Side-chain recognition between a nanobody and a bacterial DUF4258 protein

The target was a bacterial protein containing a DUF4258 domain. Its modelled binding site spanned several strands, part of a helix and the neighbouring loops.

Target sequence: MGEFEFSRHAFKRAVERNISEIEIRAAGAHARIIEDYPDDKYSPSCLLLGFTEQRRPLHLQVSCADSALVKIITLYEPDSNKWIDSSRRR

Starting nanobody sequence: QVQLQESGGGLVQAGGSLRLSCAASGNTSSIFAMGWYRQAPGKEREFVAAIISERGTNYADSVKGRFTISRDNAKNTVYLQMNSLKPEDTAVYYCASNLNVYWGQGTQVTVSS

Modelled complex:
């Protein structure tokens, strides 16, 4: 179906945080851009907010991939102490 | 709920040029990445080019220097300018968006020698 790449960091983070591939696909399917980083040092990137089927919020930072449309360069569940509605910084 | 429609394919002689278009409609505010894949007869679908955000671009090695992807945000349209076409570029070209969730129907490009 759809394909995307993981950075080594993003893969480790997914394992550490118990974020499964199923959850990542669900969150990414209808994710929206909440921040844009056009001047990222290595490659332009943006931060996405999406939700798993169980309504777990995930942030996915994405850039262009080498052999696919998108690479996930980091991911995490947003900390409610730092984010309002998982989308705006406090 | 995004729909993608490709256009601009056709028959061209080697060394020639074509420009493919991919128009997005529906909930286009959710689109963070668009790009192109291609599939030749008997081969697996392969990545061609991508644009993420407004300026992030990348290309498969086989098309670097010959193909250019660009985006017109006002029209929600992505273009693939294909120059110096080779018979090896013959394929159905598919537009895709986001985590490959949305796909177009494909447009045929045939490059004759």
């Amino acid at each position: 179906m759809g394909e995307f790449e993981f950075s080594r960091h993003a893969f480790k983070r997914a394992v550490e945080r118990n974020i499964s591939e199923i959850e990542i696909r669900a969150a990414g399917a209808h994710a929206r851009i909440i921040e844009d980083y056009p001047d990222d040092k290595y490659s332009p990137s943006c931060l996405l907010l999406g939700f798993t089927e169980q309504r777990r919020p995930l942030h996915l930072q994405v850039s262009c991939a080498d052999s696919a449309l998108v690479k996930i360069i980091t991911l995490y569940e947003p900390d409610s102490n730092k984010w309002i509605d998982s989308s705006r910084r406090r | 709920q995004v729909q993608l429609q490709e256009s601009g394919g056709g028959l061209v002689q080697a060394g020639g040029s074509l420009r493919l278009s991919c128009a997005a409609s529906g909930n286009t505010s959710s689109i963070f990445a668009m790009g192109w894949y291609r599939q030749a007869p008997g081969k697996e679908r392969e990545f061609v080019a991508a644009i993420i955000s407004e300026r992030g671009t990348n290309y498969a090695d086989s098309v670097k220097g010959r193909f250019t992807i660009s985006r017109d945000n006002a029209k929600n349209t992505v273009y693939l300018q294909m120059n110096s076409l080779k018979p090896e570029d013959t394929a159905v070209y598919y537009c895709a968006s986001n985590l490959n969730v949305y796909w177009g129907q494909g447009t045929q490009v045939t490059v004759s020698s």

Numbering runs sequentially along each chain rather than following an antibody scheme, and residues belong to the nanobody unless assigned to the target. All structures, and all gains, losses and neutral effects, were computed rather than measured. Each mutant was built on and compared with the reference, the best design up to that point.

The first mutant, R55Q/A96D/L99F, was predicted to be strongly affinity-lowering. In the reference, R55 of CDR2 formed a salt bridge with target D39, while in CDR3 A96 grazed target L69 and L99 packed against target F4, G28 and V70. The mutant could not be placed reliably, so the lost positive charge, the new carboxylate and the larger ring all remained possible causes.

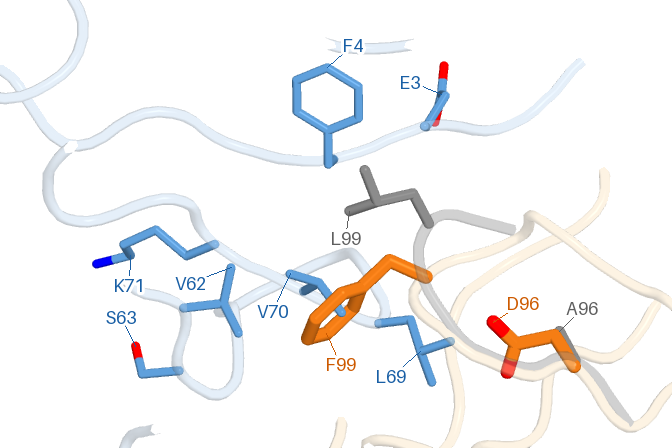
L99F and A96D laid onto the earlier pose near target F4, L69 and V70, with old side chains gray, new ones orange and target residues blue. These views use one predicted model apiece and draw its polar contacts as dashes; the description keeps to bonds found in a majority of the models.

When F32L and Y102R were applied, predicted binding went down sharply. F32 of CDR1 had rested in a hydrophobic patch formed by target I33, L48, V62 and V70, and Y102 of CDR3 had hydrogen-bonded to target H30. No dependable pose emerged, although leucine might be expected to fill the patch less completely.

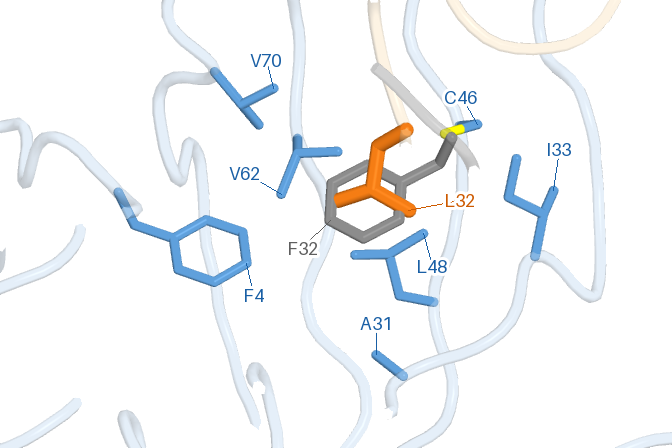
F32L beside target I33, L48, V62 and V70.

The model estimated that F32M/A50V/N100D greatly diminished binding. Besides replacing the ring at 32, these mutations enlarged A50 of CDR2, which lay against target L69, and charged N100 of CDR3, which bonded to the backbone of target E3. The pose was again uncertain. Both mutants with a nonaromatic residue at 32 had fared badly, though neither isolated that change.

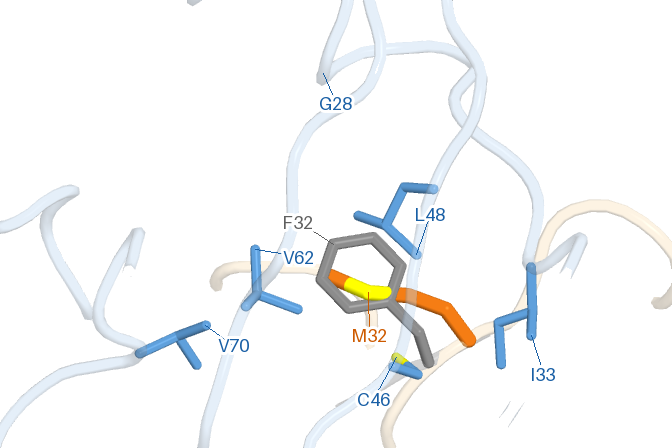
F32M among target I33, L48, V62 and V70.

In this binder, S53T with N100D did not appreciably alter predicted binding. In CDR2, threonine lost the hydrogen bond from S53 to target D36, and the R55 salt bridge also disappeared. D100 kept the backbone bond to target E3 and packed against target G2 and E3, perhaps compensating.

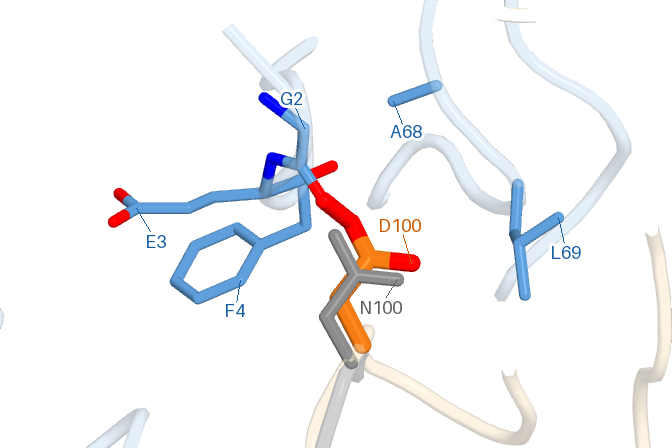
N100D near target G2 and E3.

When I31L, R55F and G56A were introduced, modelled binding stayed about the same. Position 31 made no lasting contact with either side chain, and A56, like glycine, only brushed target P44 and C64. F55 gave up the salt bridge but packed against target D36 and P38, suggesting that the ion pair was replaceable.

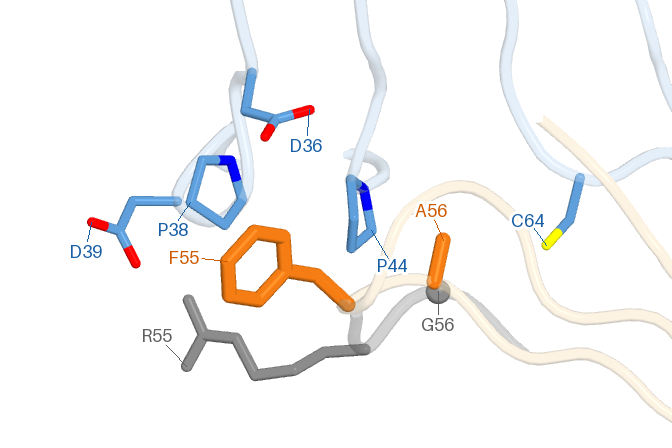
R55F and G56A near target D36, P38, D39, P44 and C64.

Following F32W, predicted binding was enhanced. Tryptophan retained all four hydrophobic partners of phenylalanine, reached target G28 and A31, and hydrogen-bonded to the backbone of target G28. The indole probably suited this patch because it offers both a broader surface and an NH donor. L99 also gained contact with target I24, while the R55 salt bridge and the contact of I52 with target V62 were lost. This single mutant became the reference.

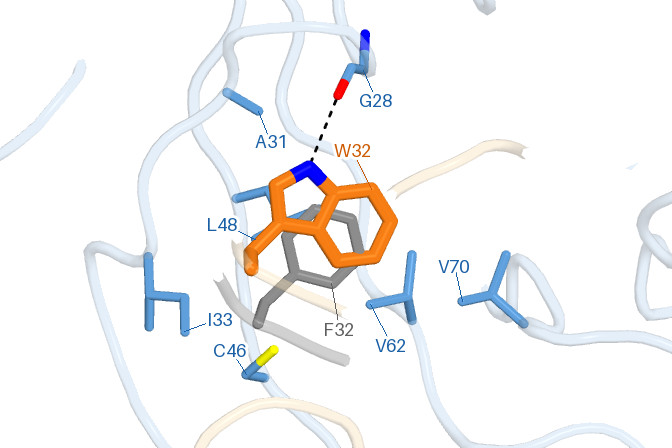
F32W with target G28, A31, I33, L48, V62 and V70.

The S30N/N58K mutant was scored as affinity-enhancing in the prediction. In CDR1, S30 had simply rested against target H30, whereas asparagine also bonded to its backbone. In CDR2, lysine preserved packing on target C64 and exchanged a backbone bond to target A65 for a salt bridge with target D66. Either new polar interaction could have helped, and both mutations were carried forward.

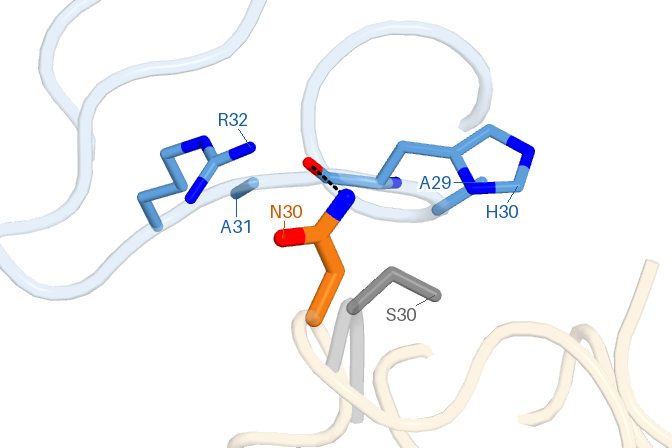
S30N beside target H30 and A31.

With N30Y and V101D applied, computed binding stayed flat. Tyrosine still lay against target H30 but lacked the backbone bond, and in CDR3 aspartate touched target A29 as valine had. Both positions seemed tolerant of quite different side chains.

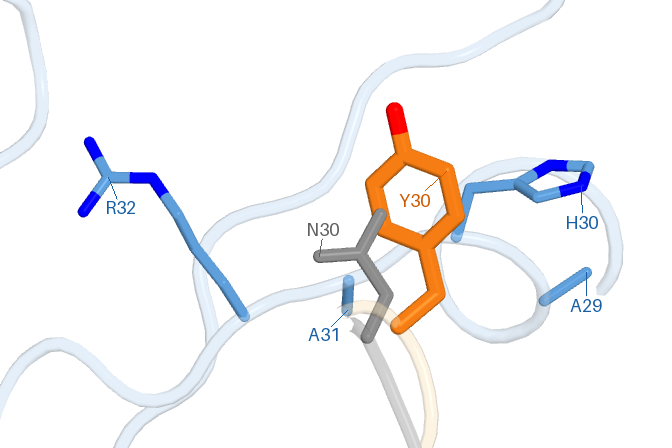
N30Y near target A29, H30 and A31.

The model estimated that S29D/G56I/V101T boosted binding. Glycine at 56 had scarcely reached the target, but isoleucine packed against target P44, S45 and C64, plausibly covering surface that the earlier alanine was too short to reach. Residue 29 remained without steady contact, and T101 stayed on target A29. R55 paired with target D36 as S53 lost its bond there. I56 was the likeliest contributor, though not tested alone, and all three mutations entered the reference.

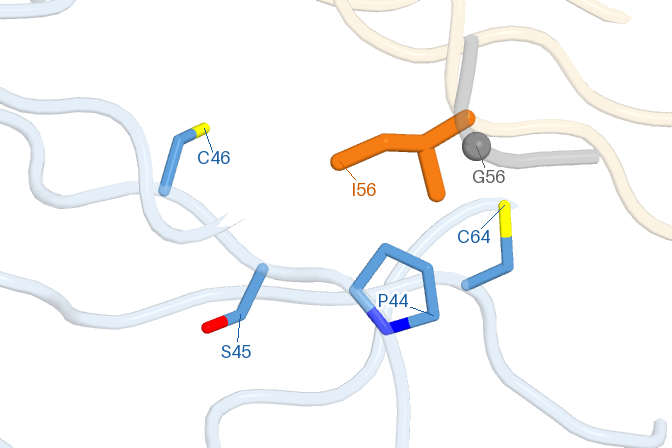
G56I against target P44, S45 and C64.

In this background, N30R with N100G left predicted binding essentially unchanged. Arginine kept the backbone bond to target H30, lost the contacts with target A31 and reached target R32, bringing like charges together. Glycine gave up the bond to target E3. These apparent drawbacks carried little net cost.

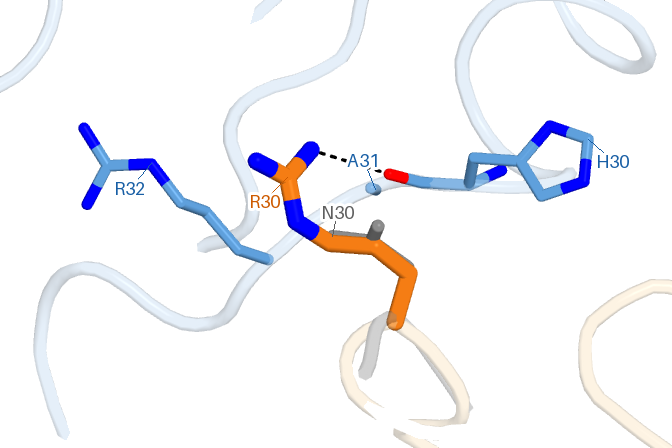
N30R beside target H30, A31 and R32.

When G35T, I56F and K58W were introduced, modelled binding weakened greatly. G35 of CDR1 had grazed target L69, and threonine found no steady partner. F56 traded target S45 and C64 for target D36, P38 and C46, while W58 bonded to target S43 but forfeited the salt bridge. W32 no longer packed on target G28, and framework Y37 lost its backbone bond to target L69. Two large rings so close together may have disturbed the wider fit.

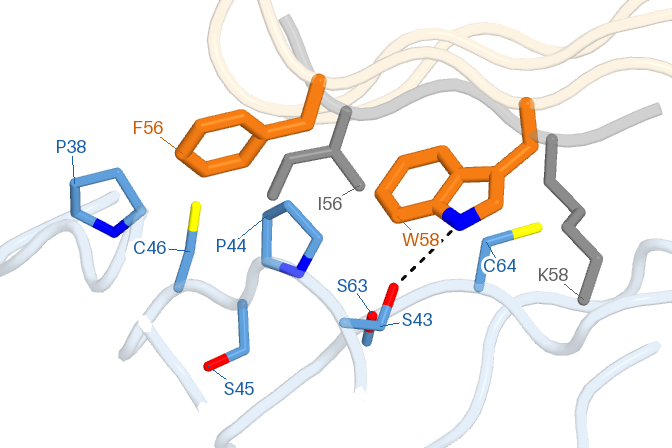
I56F and K58W near target P38, S43, P44, C46 and C64.

Following G35T/S53G/N100D, predicted binding was about the same. T35 now packed on target L69, while Y37 lost its contacts with target A68 and L69. Position 53 still only skimmed target I33, and D100 traded the bond to target E3 for a marginal contact with target L69. Contacts appeared to have been redistributed without net benefit.

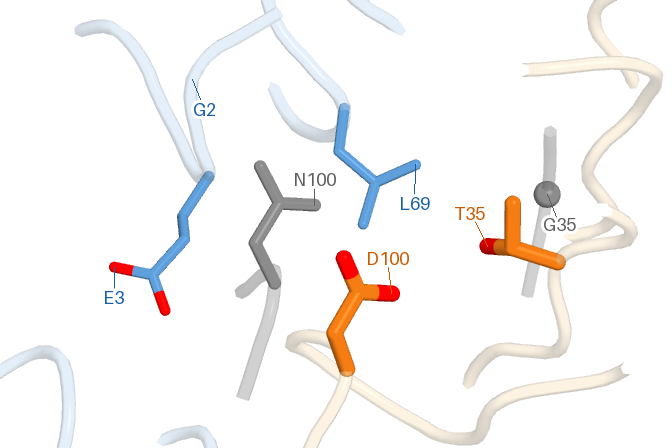
N100D and G35T near target G2, E3 and L69.

The I52L/N98L mutant was computed to be strongly affinity-lowering. In CDR2, leucine added target C46 and V62 to the S63 and C64 that isoleucine had touched. In CDR3, however, leucine could not reproduce the side-chain chemistry of N98, and the hydrogen bond to the backbone of target A29 vanished. Packing of W32 on target G28 and of framework F47 on target S67 and A68 was also lost. Extra hydrophobic contact apparently could not offset these losses.

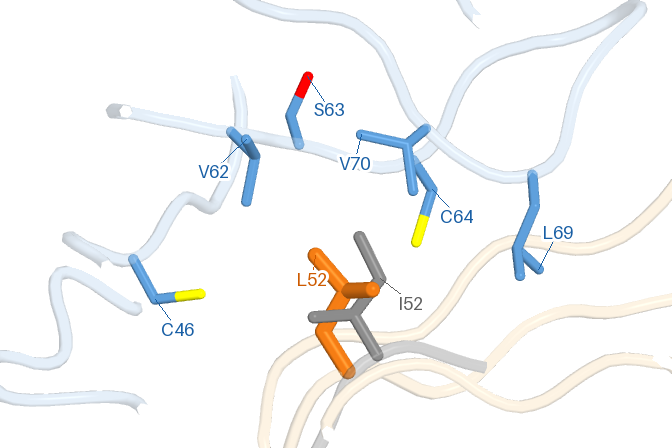
I52L among target C46, V62, S63 and C64.

When the reversion N30S was applied, predicted binding held level. Serine kept the packing on target H30 but lost the backbone bonds to target H30 and A31. Those bonds thus seemed dispensable here, which hinted that N58K had supplied the earlier joint gain.

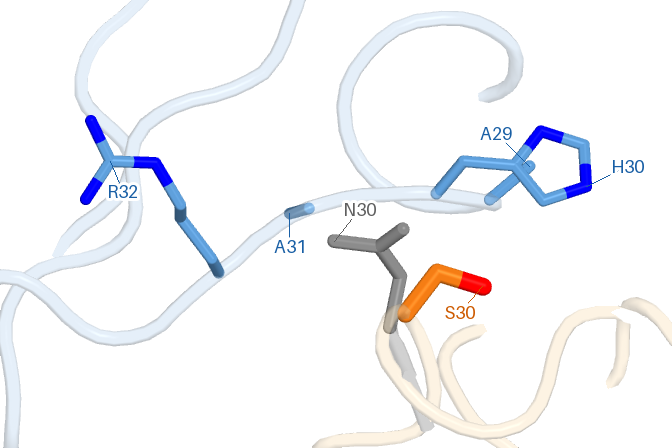
N30S beside target H30 and A31.

The model estimated that G35K/L99D/Y102F diminished binding severely. L99 had packed against target F4, I24, G28 and V70, whereas aspartate kept only F4 of these and moved toward target G2 and E3. A carboxylate probably suited that nonpolar surface poorly. However, K35 also placed a charge near target A68 and V70, and F102 lost the hydrogen bond to target H30, so the cause was not isolated.

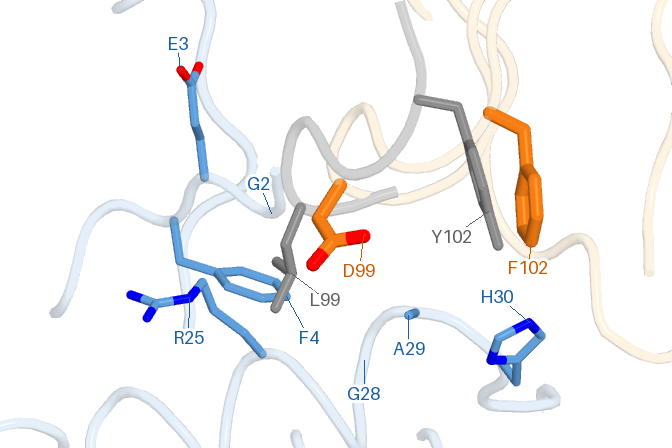
L99D and Y102F near target E3, F4, G28 and H30.

In this binder, W32F/I56G/N100K sharply reduced predicted binding. Phenylalanine retained the hydrophobic patch but lost target G28 and A31, glycine surrendered nearly all the packing of I56, and lysine lost the bond to target E3 without finding another partner. The result was consistent with the earlier gains at 32 and 56.

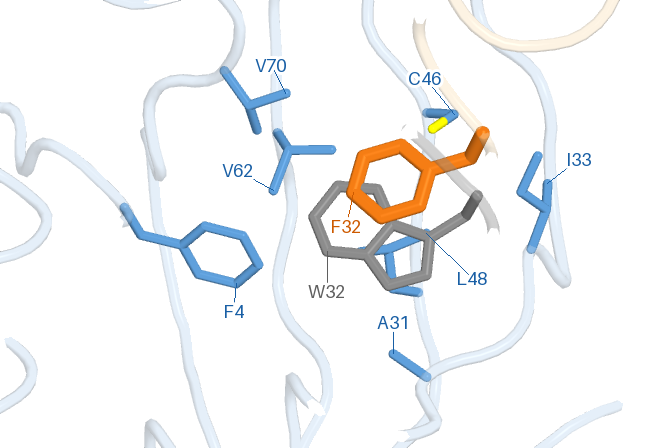
W32F with target A31, I33, L48, V62 and V70.

When G35T, E54R and N100D were introduced, modelled binding improved and the pose shifted. T35, in place of a glycine that grazed target L69, bonded to the backbone of target M1. D100 left target E3 for backbone bonds to target M1 and G2. Y37 switched from target L69 to M1, against which A50 and I52 also packed. Position 54 in CDR2 made no steady contact before or after. Since G35T and N100D had been neutral alongside S53G, either R54 or the retained S53 probably mattered, but the contacts did not show how. All three mutations were kept.

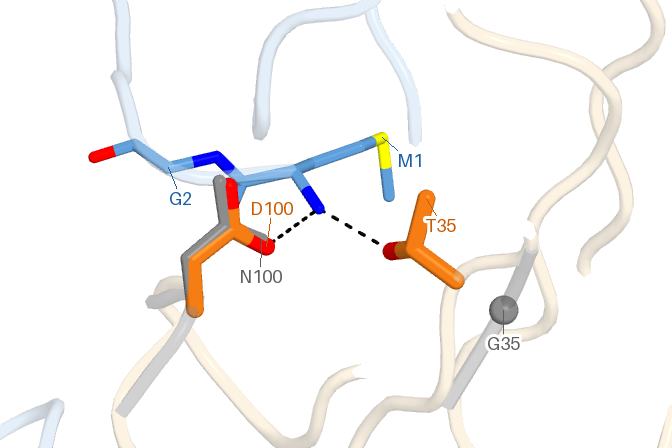
N100D and G35T at target M1 and G2, with the old binder laid onto the new pose.

This mutant was the best overall, with a confidently modelled interface and far better predicted binding than the start. It carried S29D, S30N, F32W, G35T, E54R, G56I, N58K, N100D and V101T.

Final nanobody sequence: QVQLQESGGGLVQAGGSLRLSCAASGNTDNIWAMTWYRQAPGKEREFVAAIISRRITKYADSVKGRFTISRDNAKNTVYLQMNSLKPEDTAVYYCASNLDTYWGQGTQVTVSS

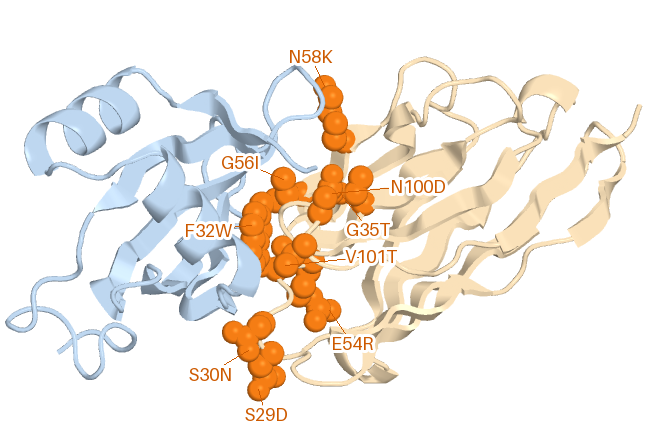
The final complex, with the target pale blue, the nanobody pale orange and side chains differing from the start as orange spheres.

The predictions most clearly favored tryptophan at 32, covering target I33, L48, V62 and V70 while bonding to the backbone of target G28. With less certainty, they favored isoleucine at 56 over target P44 and C64, lysine at 58 near target D66, asparagine at 98 for the backbone of target A29, and leucine at 99 against the target helix. In the final combination, T35 and D100 engaged the target's N-terminus, a contact that might not survive if the natural chain extends further. Positions 30 and 101 tolerated variety. The changes to avoid, all seen only in combinations, were smaller residues at 32, paired aromatics at 56 and 58, leucines at 52 and 98, and charges at 35, 96 or 99.